User: The target is a bacterial TfoX N-terminal domain-containing protein: MSRQFADHICDVLSPLGPVTARAMFGGFGIYLDGLMFGLIAWDTLFLKADDGNRAMFEDAGAARFKPWEDRPMTMPYWEVPADVLEDGAQLCAWGRAAFDAALRTRKPKSKRTGKGRR

The starting binder is a nanobody: QVQLQESGGGLVQAGGSLRLSCAASGTISSFLAWGWYRQAPGKEREFVATIYWNGRTYYADSVKGRFTISRDNAKNTVYLQMNSLKPEDTAVYYCAVLILSSGGGFGSRDYWGQGTQVTVSS

Predicted starting complex, target first:
């Protein structure tokens, strides 16, 4: 049902790396490096959000974004508004922020690489 | 940690009905999706129905209009009401839940029951 939409999202997000969609529960999980950072259900994209990426959305003028209701902190997925979906650069920025949020919530050491220790 | 237990399977004649139950041990306070898959002998496991965290439901085309998924939050249980059963619905039915968790891997984790057999005779 949503495969064409899922393929489109992965294509738009390809600057982040080899983003994949995995069919699950009638929708799609959106993954990078084995880590789920998005969900597609009912042809709607939801991206992982936390306090660490809220300011980015405010800077982008996304004043109307709404974190998902499950209030304390479980299930922090935000519905991506239509104007963001239609702007590939903005969607990539949101996708990157969502992936960073998923990395922050992962319990084991992240795949922090590059600079090493000083 | 979540354990799922299915019940309600059995033998039924074509055109009949069954209601499957999936009870979770422990609290499922934060799931993304909770639903049913099935697997017939020699076939790949296929999606049947799900209820999402926001209460909306989704069905495979092959069962739409015949099956209904529902949840009883107080009993920590999901149900699959199966009406107008056909021989091709014969399968082992698995309950599964997707939970956002940091405990076992990369951001989310699915848990599966052991399955319950549904056999629809012609």
């Amino acid at each position: 049902m949503s495969r064409q939409f899922a393929d489109h999202i992965c294509d738009v997000l390809s600057p982040l790396g080899p983003v994949t969609a995995r069919a699950m529960f009638g929708g799609f999980g959106i993954y990078l490096d084995g880590l789920m950072f998005g969900l597609i259900a009912w042809d709607t994209l939801f991206l992982k959000a936390d306090d660490g990426n809220r300011a980015m959305f405010e800077d982008a003028g996304a004043a109307r974004f709404k974190p998902w209701e499950d209030r304390p902190m479980t299930m922090p997925y935000w519905e991506v508004p239509a104007d963001v979906l239609e702007d590939g650069a903005q969607l990539c920025a949101w996708g990157r922020a969502a992936f960073d949020a998923a990395l922050r919530t992962r319990k084991p050491k992240s795949k922090r690489t590059g600079k090493g220790r000083r | 940690q979540v354990q799922l237990q299915e019940s309600g399977g059995g033998l039924v004649q074509a055109g009949g009905s069954l209601r499957l139950s999936c009870a979770a041990s422990g609290t499922i306070s934060s799931f993304l999706a909770w639903g049913w898959y099935r697997q017939a002998p020699g076939k790949e496991r296929e999606f049947v129905a799900t209820i999402y965290w926001n209460g909306r439901t989704y069905y495979a085309d092959s069962v739409k209009g015949r099956f209904t998924i529902s949840r009883d939050n107080a009993k920590n249980t999901v149900y699959l009401q199966m009406n107008s059963l056909k021989p091709e619905d014969t399968a082992v039915y698995y309950c599964a839940v997707l939970i956002l968790s940091s405990g076992g891997g990369f951001g989310s984790r699915d848990y599966w029951g052991q399955g319950t057999q549904v056999t629809v005779s012609s």

Where do they meet?

Reply: The structures and binding outcomes here are all computed, and none has been measured. Numbering runs sequentially along each chain rather than following an antibody scheme.

The nanobody surrounds the target's loop residue Phe25 with Ala33, Tyr37, Phe47, Thr50, Ala96 and Leu98. Its CDR2 loop covers target Leu39, Ala41, Trp42 and Phe46, while CDR1 and CDR3 reach the target stretch from Met75 to Tyr77. This design is the first baseline, against which candidates are compared until one replaces it.

User: How does A33T+G35R+L100E change binding?

Reply: It sharply erodes predicted binding. The candidate has no reliable pose, so its contacts are unknown. Binder Ala33 and Gly35 sit by target Phe25 in the baseline, and larger side chains may crowd that ring.

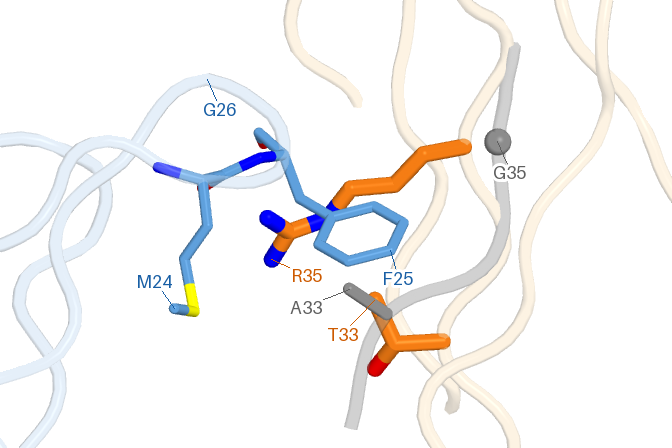
G35R and A33T overlaid on the baseline pose, with old side chains gray, new ones orange and target Met24, Phe25 and Gly26 blue. The close-ups each come from a single predicted structure, whose polar contacts are dashed; the text goes by what most predictions agree on, which may be fewer bonds.

User: Would R56G+S102R+F106E bind any differently?

Reply: No, the prediction is essentially unchanged, and the baseline stays. The binder gives up most of its position 56 contact with target Trp42, and Phe106's contact with target Leu35. Either these are dispensable, or binder Trp53's new contact with target Tyr77 compensates.

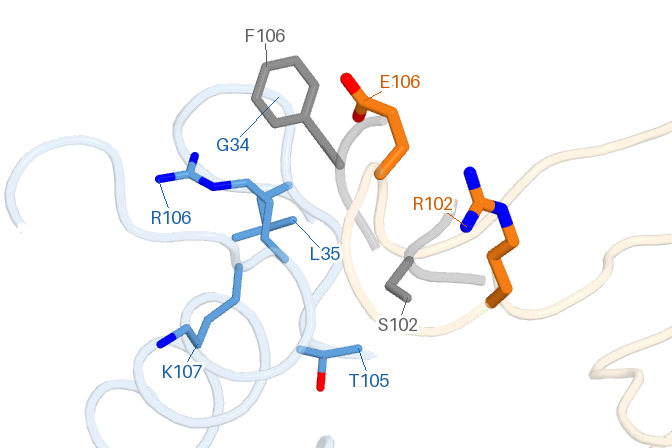
F106E and S102R, shown with target Leu35, Arg106 and Lys107.

User: What does R56S+A96R+S102D do to the interaction?

Reply: It is predicted to loosen it, and no dependable pose emerges. Binder Ala96 lines the pocket for target Phe25, where a long, charged arginine probably fits poorly, though the other edits may contribute.

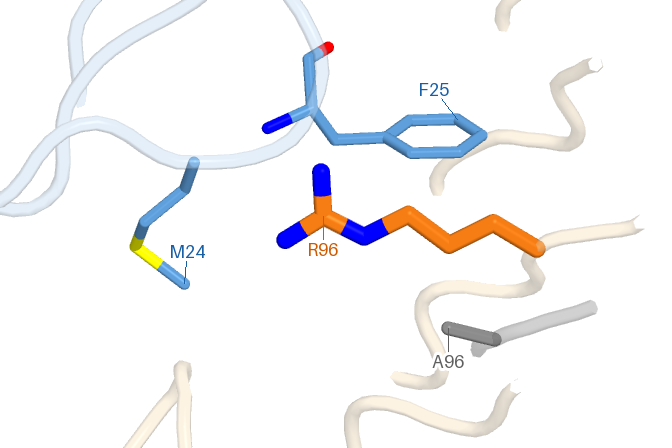
A96R, shown with target Met24 and Phe25.

User: Does Y52L+L98G+G105R compromise binding?

Reply: Yes, predicted binding falls, and the placement is uncertain. Binder Tyr52 hydrogen-bonds to the target backbone at Phe25 and Gly27, which a leucine side chain cannot do. Glycine at binder position 98 also removes a wall of the pocket around target Phe25.

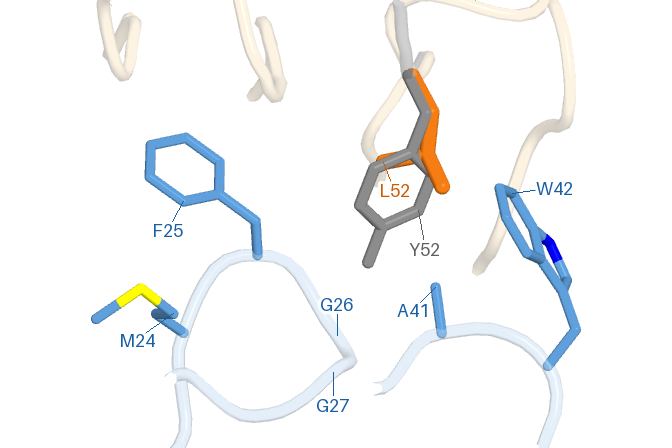
Y52L overlaid on the baseline pose, with target Phe25, Gly27, Ala41 and Trp42.

User: Is R56V+A96Y+L100R likely to hurt the interaction?

Reply: Yes, it is expected to hurt badly. With no trustworthy pose, the reasons are inferred: tyrosine may fill space that target Phe25 needs, and arginine puts a charge where binder Leu100 rests against target Pro76.

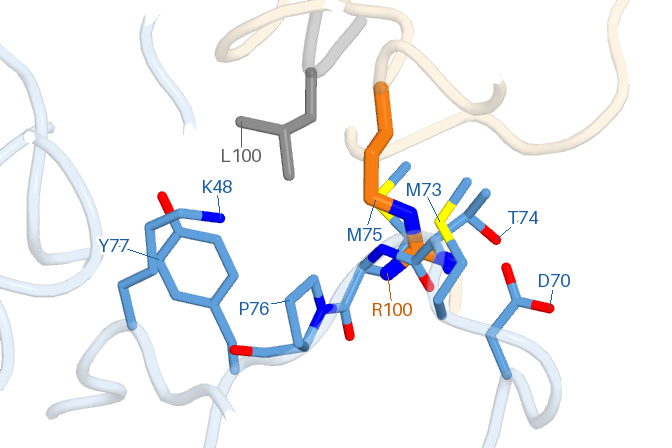
L100R overlaid on the baseline pose, with target Met75, Pro76 and Tyr77.

User: Does Y52W+F106N make a better or a worse binder?

Reply: A better one, by prediction, and it becomes the baseline. In CDR2, Trp52 loses tyrosine's hydrogen bonds but lies against target Phe25, Gly27 and Leu39 as well as Ala41 and Trp42. Binder Thr50 gains a hydrogen bond to the target's Phe25 backbone, while binder Asn106 only grazes target Leu35. The broader ring plausibly suits this hydrophobic patch, although neither edit is tested alone.

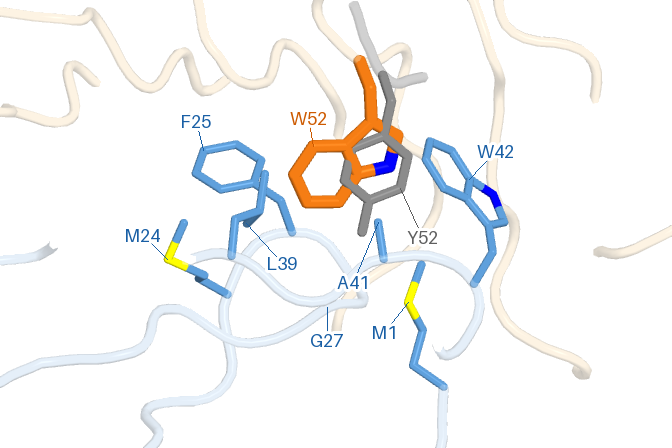
Y52W, shown with target Phe25, Gly27, Leu39, Ala41 and Trp42.

User: How does F31H+A33E affect binding?

Reply: It severely erodes computed binding, leaving no clear pose. In CDR1, Phe31 only brushes target Met75, but Ala33 sits against target Phe25. Burying a glutamate's charge beside that ring is the likelier problem.

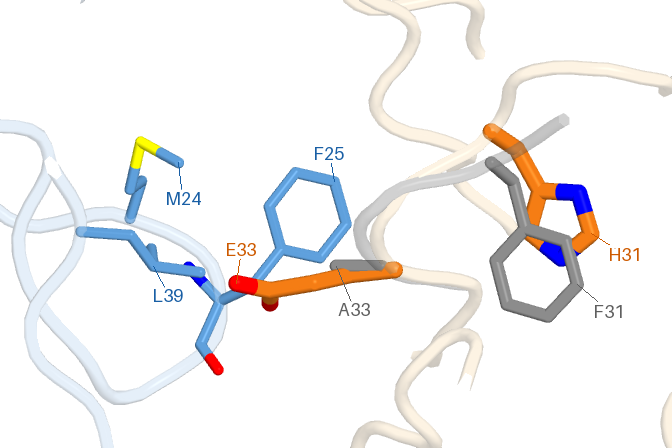
A33E and F31H overlaid on the baseline pose, with target Met24, Phe25 and Leu39.

User: Would W53K+Y58D+G107Y bind differently from the baseline?

Reply: Yes, far more weakly in the prediction, which cannot place it reliably. Binder Trp53 covers target Leu39, Phe46 and Met75, and binder Tyr58 meets target Met1 and Gly26. Swapping both rings for charged groups probably sacrifices that nonpolar contact.

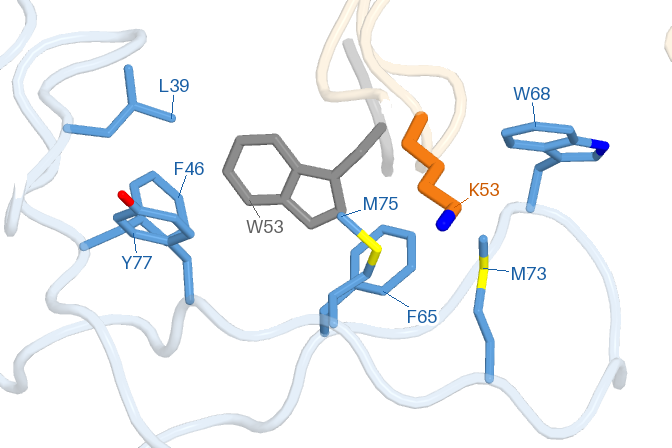
W53K overlaid on the baseline pose, with target Leu39, Phe46 and Met75.

User: Say what R56V+L100M does to the interaction.

Reply: It loosens the modelled interaction. Binder Val56 still meets target Trp42, and Met100 in CDR3 reaches target Met75 as well as Pro76, so the local contacts don't explain the drop. Elsewhere, binder Tyr37 and Tyr58 lose their packing against target Phe25 and Met1, respectively, which may matter.

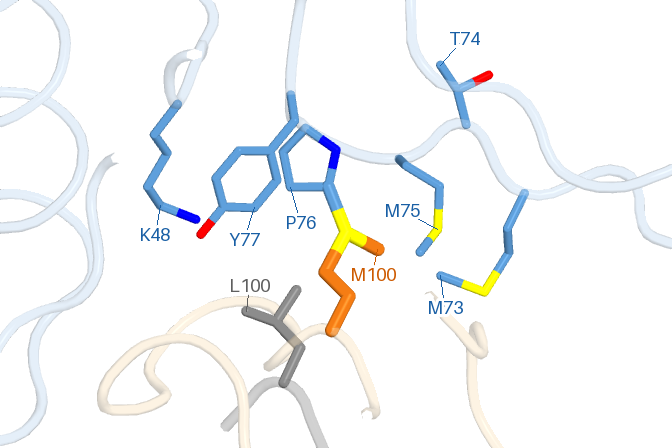
L100M, shown with target Met75, Pro76 and Tyr77.

User: Does N54D+G55D+G104S compromise binding?

Reply: Yes, heavily in the prediction, and no convincing pose remains. These binder positions have little or no target contact in the baseline, so lost contacts don't account for it. Replacing Gly55 and placing two negative charges side by side might distort CDR2.

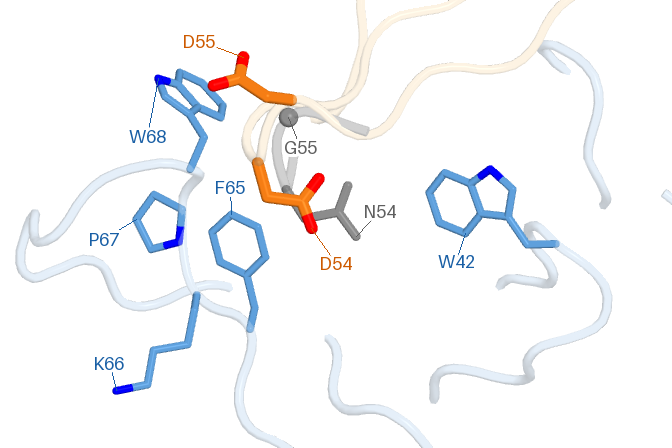
N54D and G55D overlaid on the baseline pose, with target Trp42, Phe65 and Trp68.

User: Is N54E+S102E+G105Q likely to harm the interaction?

Reply: Yes, the predicted harm is large. Binder Glu54 gains contact with target Trp42 and Phe65, while the two edited CDR3 residues only skim the target. The pose shifts, however, and binder Trp52 leaves target Leu39. Added contacts at the rim may not repay a disturbed centre.

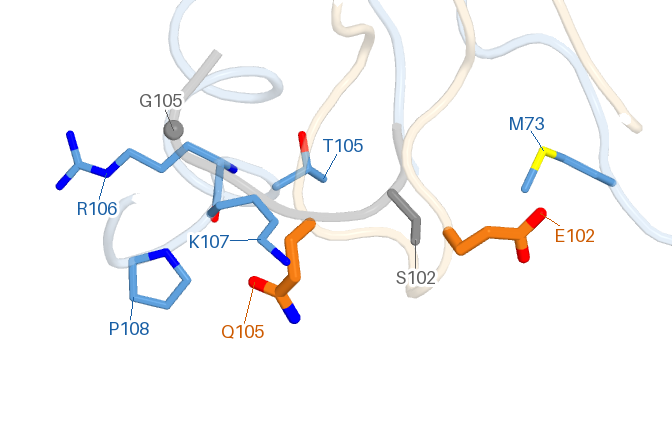
G105Q and S102E, with the baseline binder overlaid on the new pose, alongside target Met73, Arg106 and Lys107.

User: Is the binder better or worse with Y58L+G105R+S108E?

Reply: It is predicted to be better, and all three edits carry forward. In CDR3, Ser108 hardly reaches target Met36, whereas Glu108 forms a salt bridge with target Lys48 and both hydrogen-bonds to and rests against target Tyr77. Binder Leu58 trades target Met1 for Trp42, and binder Arg105 stays peripheral. The charge pairing is an attractive explanation, but its share isn't isolated.

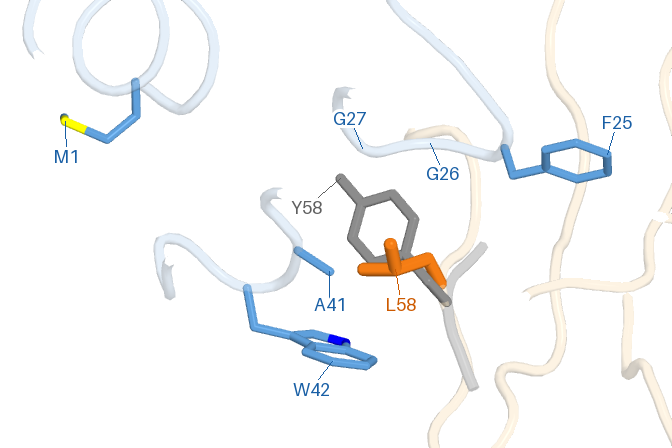
Y58L, shown with target Met1, Gly26 and Trp42.

User: How does W53L+R56F+A96I change binding?

Reply: It greatly erodes predicted binding. Binder Leu53 lacks tryptophan's contacts with target Leu39 and Phe46, meeting Trp68, Met73 and Met75 instead. Binder Phe56 and Ile96 keep their partners, but binder Tyr37 stops packing against target Phe25. Both the smaller side chain at 53 and extra bulk in the pocket could contribute.

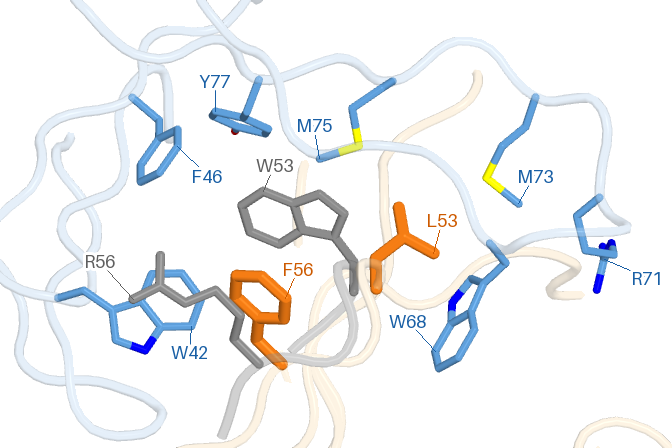
W53L and R56F, shown with target Trp42, Phe46, Trp68 and Met75.

User: Would L32I+S102R+G104R bind any differently?

Reply: Yes, more strongly by prediction, making this the baseline. Ile32 in CDR1 keeps target Met75 and Tyr77 but releases Leu39. Binder Trp52 gains target Met24, and binder Glu108 gains target Met36. Neither arginine holds a lasting contact, so the benefit may come from a subtle resettling that can't be assigned to one edit.

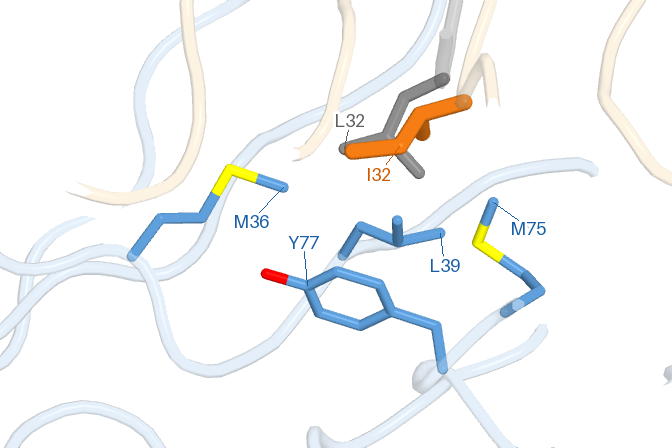
L32I, shown with target Met36, Leu39, Met75 and Tyr77.

User: What does I32V+L98G+G107I do to the interaction?

Reply: It loosens the computed interaction. Binder Val32 meets target Leu39 in place of Met75 and Tyr77, and binder Gly98 loses leucine's hold on target Met24 and Phe25. The pose moves, and the salt bridge to target Lys48 breaks. The larger side chains at 32 and 98 may help keep the binder aligned.

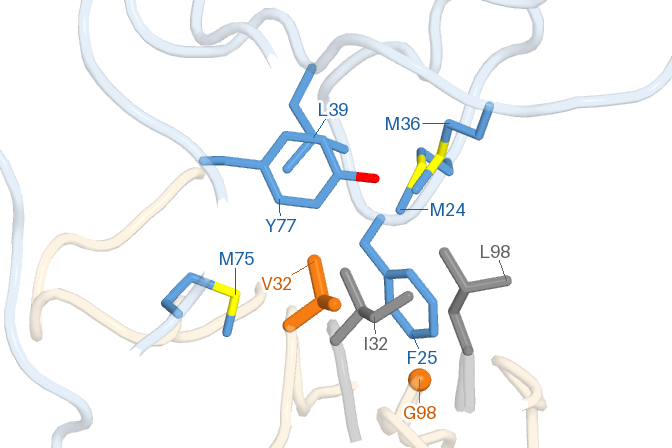
I32V and L98G, shown with target Met24, Phe25, Leu39, Met75 and Tyr77.

User: Does A33S+L58Y+E108G compromise binding?

Reply: Yes, predicted binding drops steeply, with no credible pose. Glycine cannot make binder Glu108's bonds to target Lys48 and Tyr77, and serine adds a polar group beside target Phe25. Binder Tyr58 is accommodated in earlier baselines, so it seems the least likely cause.

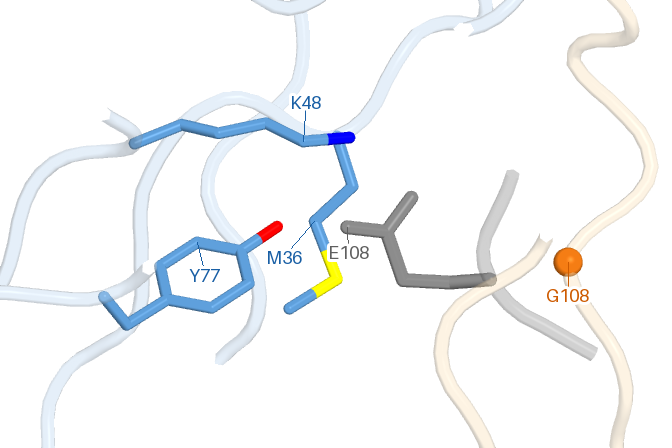
E108G overlaid on the baseline pose, with target Met36, Lys48 and Tyr77.

User: Is R56G+E108D likely to hurt?

Reply: Yes, it is expected to weaken binding. Binder Asp108 keeps the salt bridge and hydrogen bond but loses glutamate's packing against target Met36 and Tyr77. Binder Gly56 scarcely reaches target Trp42, and binder Trp52 and Leu98 lose target Met24. Since R56G also appears in a neutral candidate, the shorter acid is the stronger suspect.

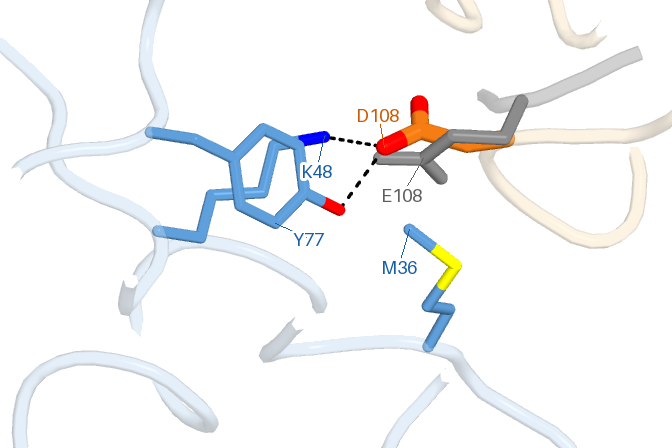
E108D, shown with target Met36, Lys48 and Tyr77.

User: Does A33S+W52R+E108P make a better or a worse binder?

Reply: A much worse one in the prediction, with its placement unresolved. Arginine brings charge to the hydrophobic patch under binder Trp52, and proline removes the acid that pairs with target Lys48. Either could be costly, as could serine beside target Phe25.

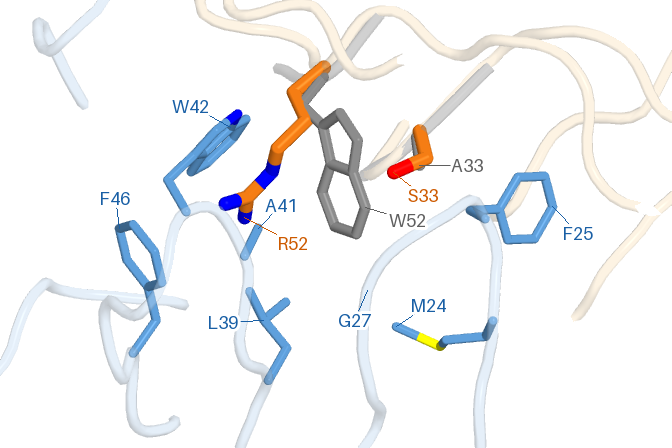
W52R and A33S overlaid on the baseline pose, with target Met24, Phe25, Leu39 and Trp42.

User: Which design is best overall?

Reply: The one carrying L32I+Y52W+Y58L+S102R+G104R+G105R+F106N+S108E. It has a confidently modelled interface and is predicted to bind far better than the start.

Its sequence is: QVQLQESGGGLVQAGGSLRLSCAASGTISSFIAWGWYRQAPGKEREFVATIWWNGRTLYADSVKGRFTISRDNAKNTVYLQMNSLKPEDTAVYYCAVLILSRGRRNGERDYWGQGTQVTVSS

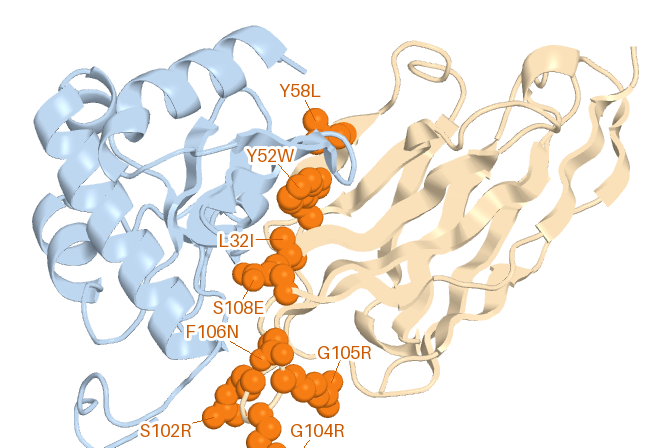
The final complex, with the target pale blue, the binder pale orange and side chains that differ from the start as orange spheres.

User: What does this target want from a binder?

Reply: The predictions favor a snug, largely nonpolar pocket for target Phe25. On the binder, that means small alanines at 33 and 96, walls from Phe47 and Leu98, and hydrogen bonds from Tyr37 and Thr50 to the target backbone.

They also favor broad aromatics at binder positions 52 and 53, together covering target Met24, Leu39, Ala41, Trp42 and Phe46. Aliphatic side chains complete the surface: binder Ile32 on target Met75 and Tyr77, binder Leu58 on target Gly26 and Trp42, and binder Leu100 on target Pro76. At binder position 108, glutamate offers both the charge for target Lys48 and the length to lie against target Met36 and Tyr77.

They disfavor bulk or polarity in the pocket, charges in place of the tryptophans, acids at binder positions 54 and 55, and shortening binder Leu98 or Glu108. Because every candidate combines edits, each single-position preference remains an inference.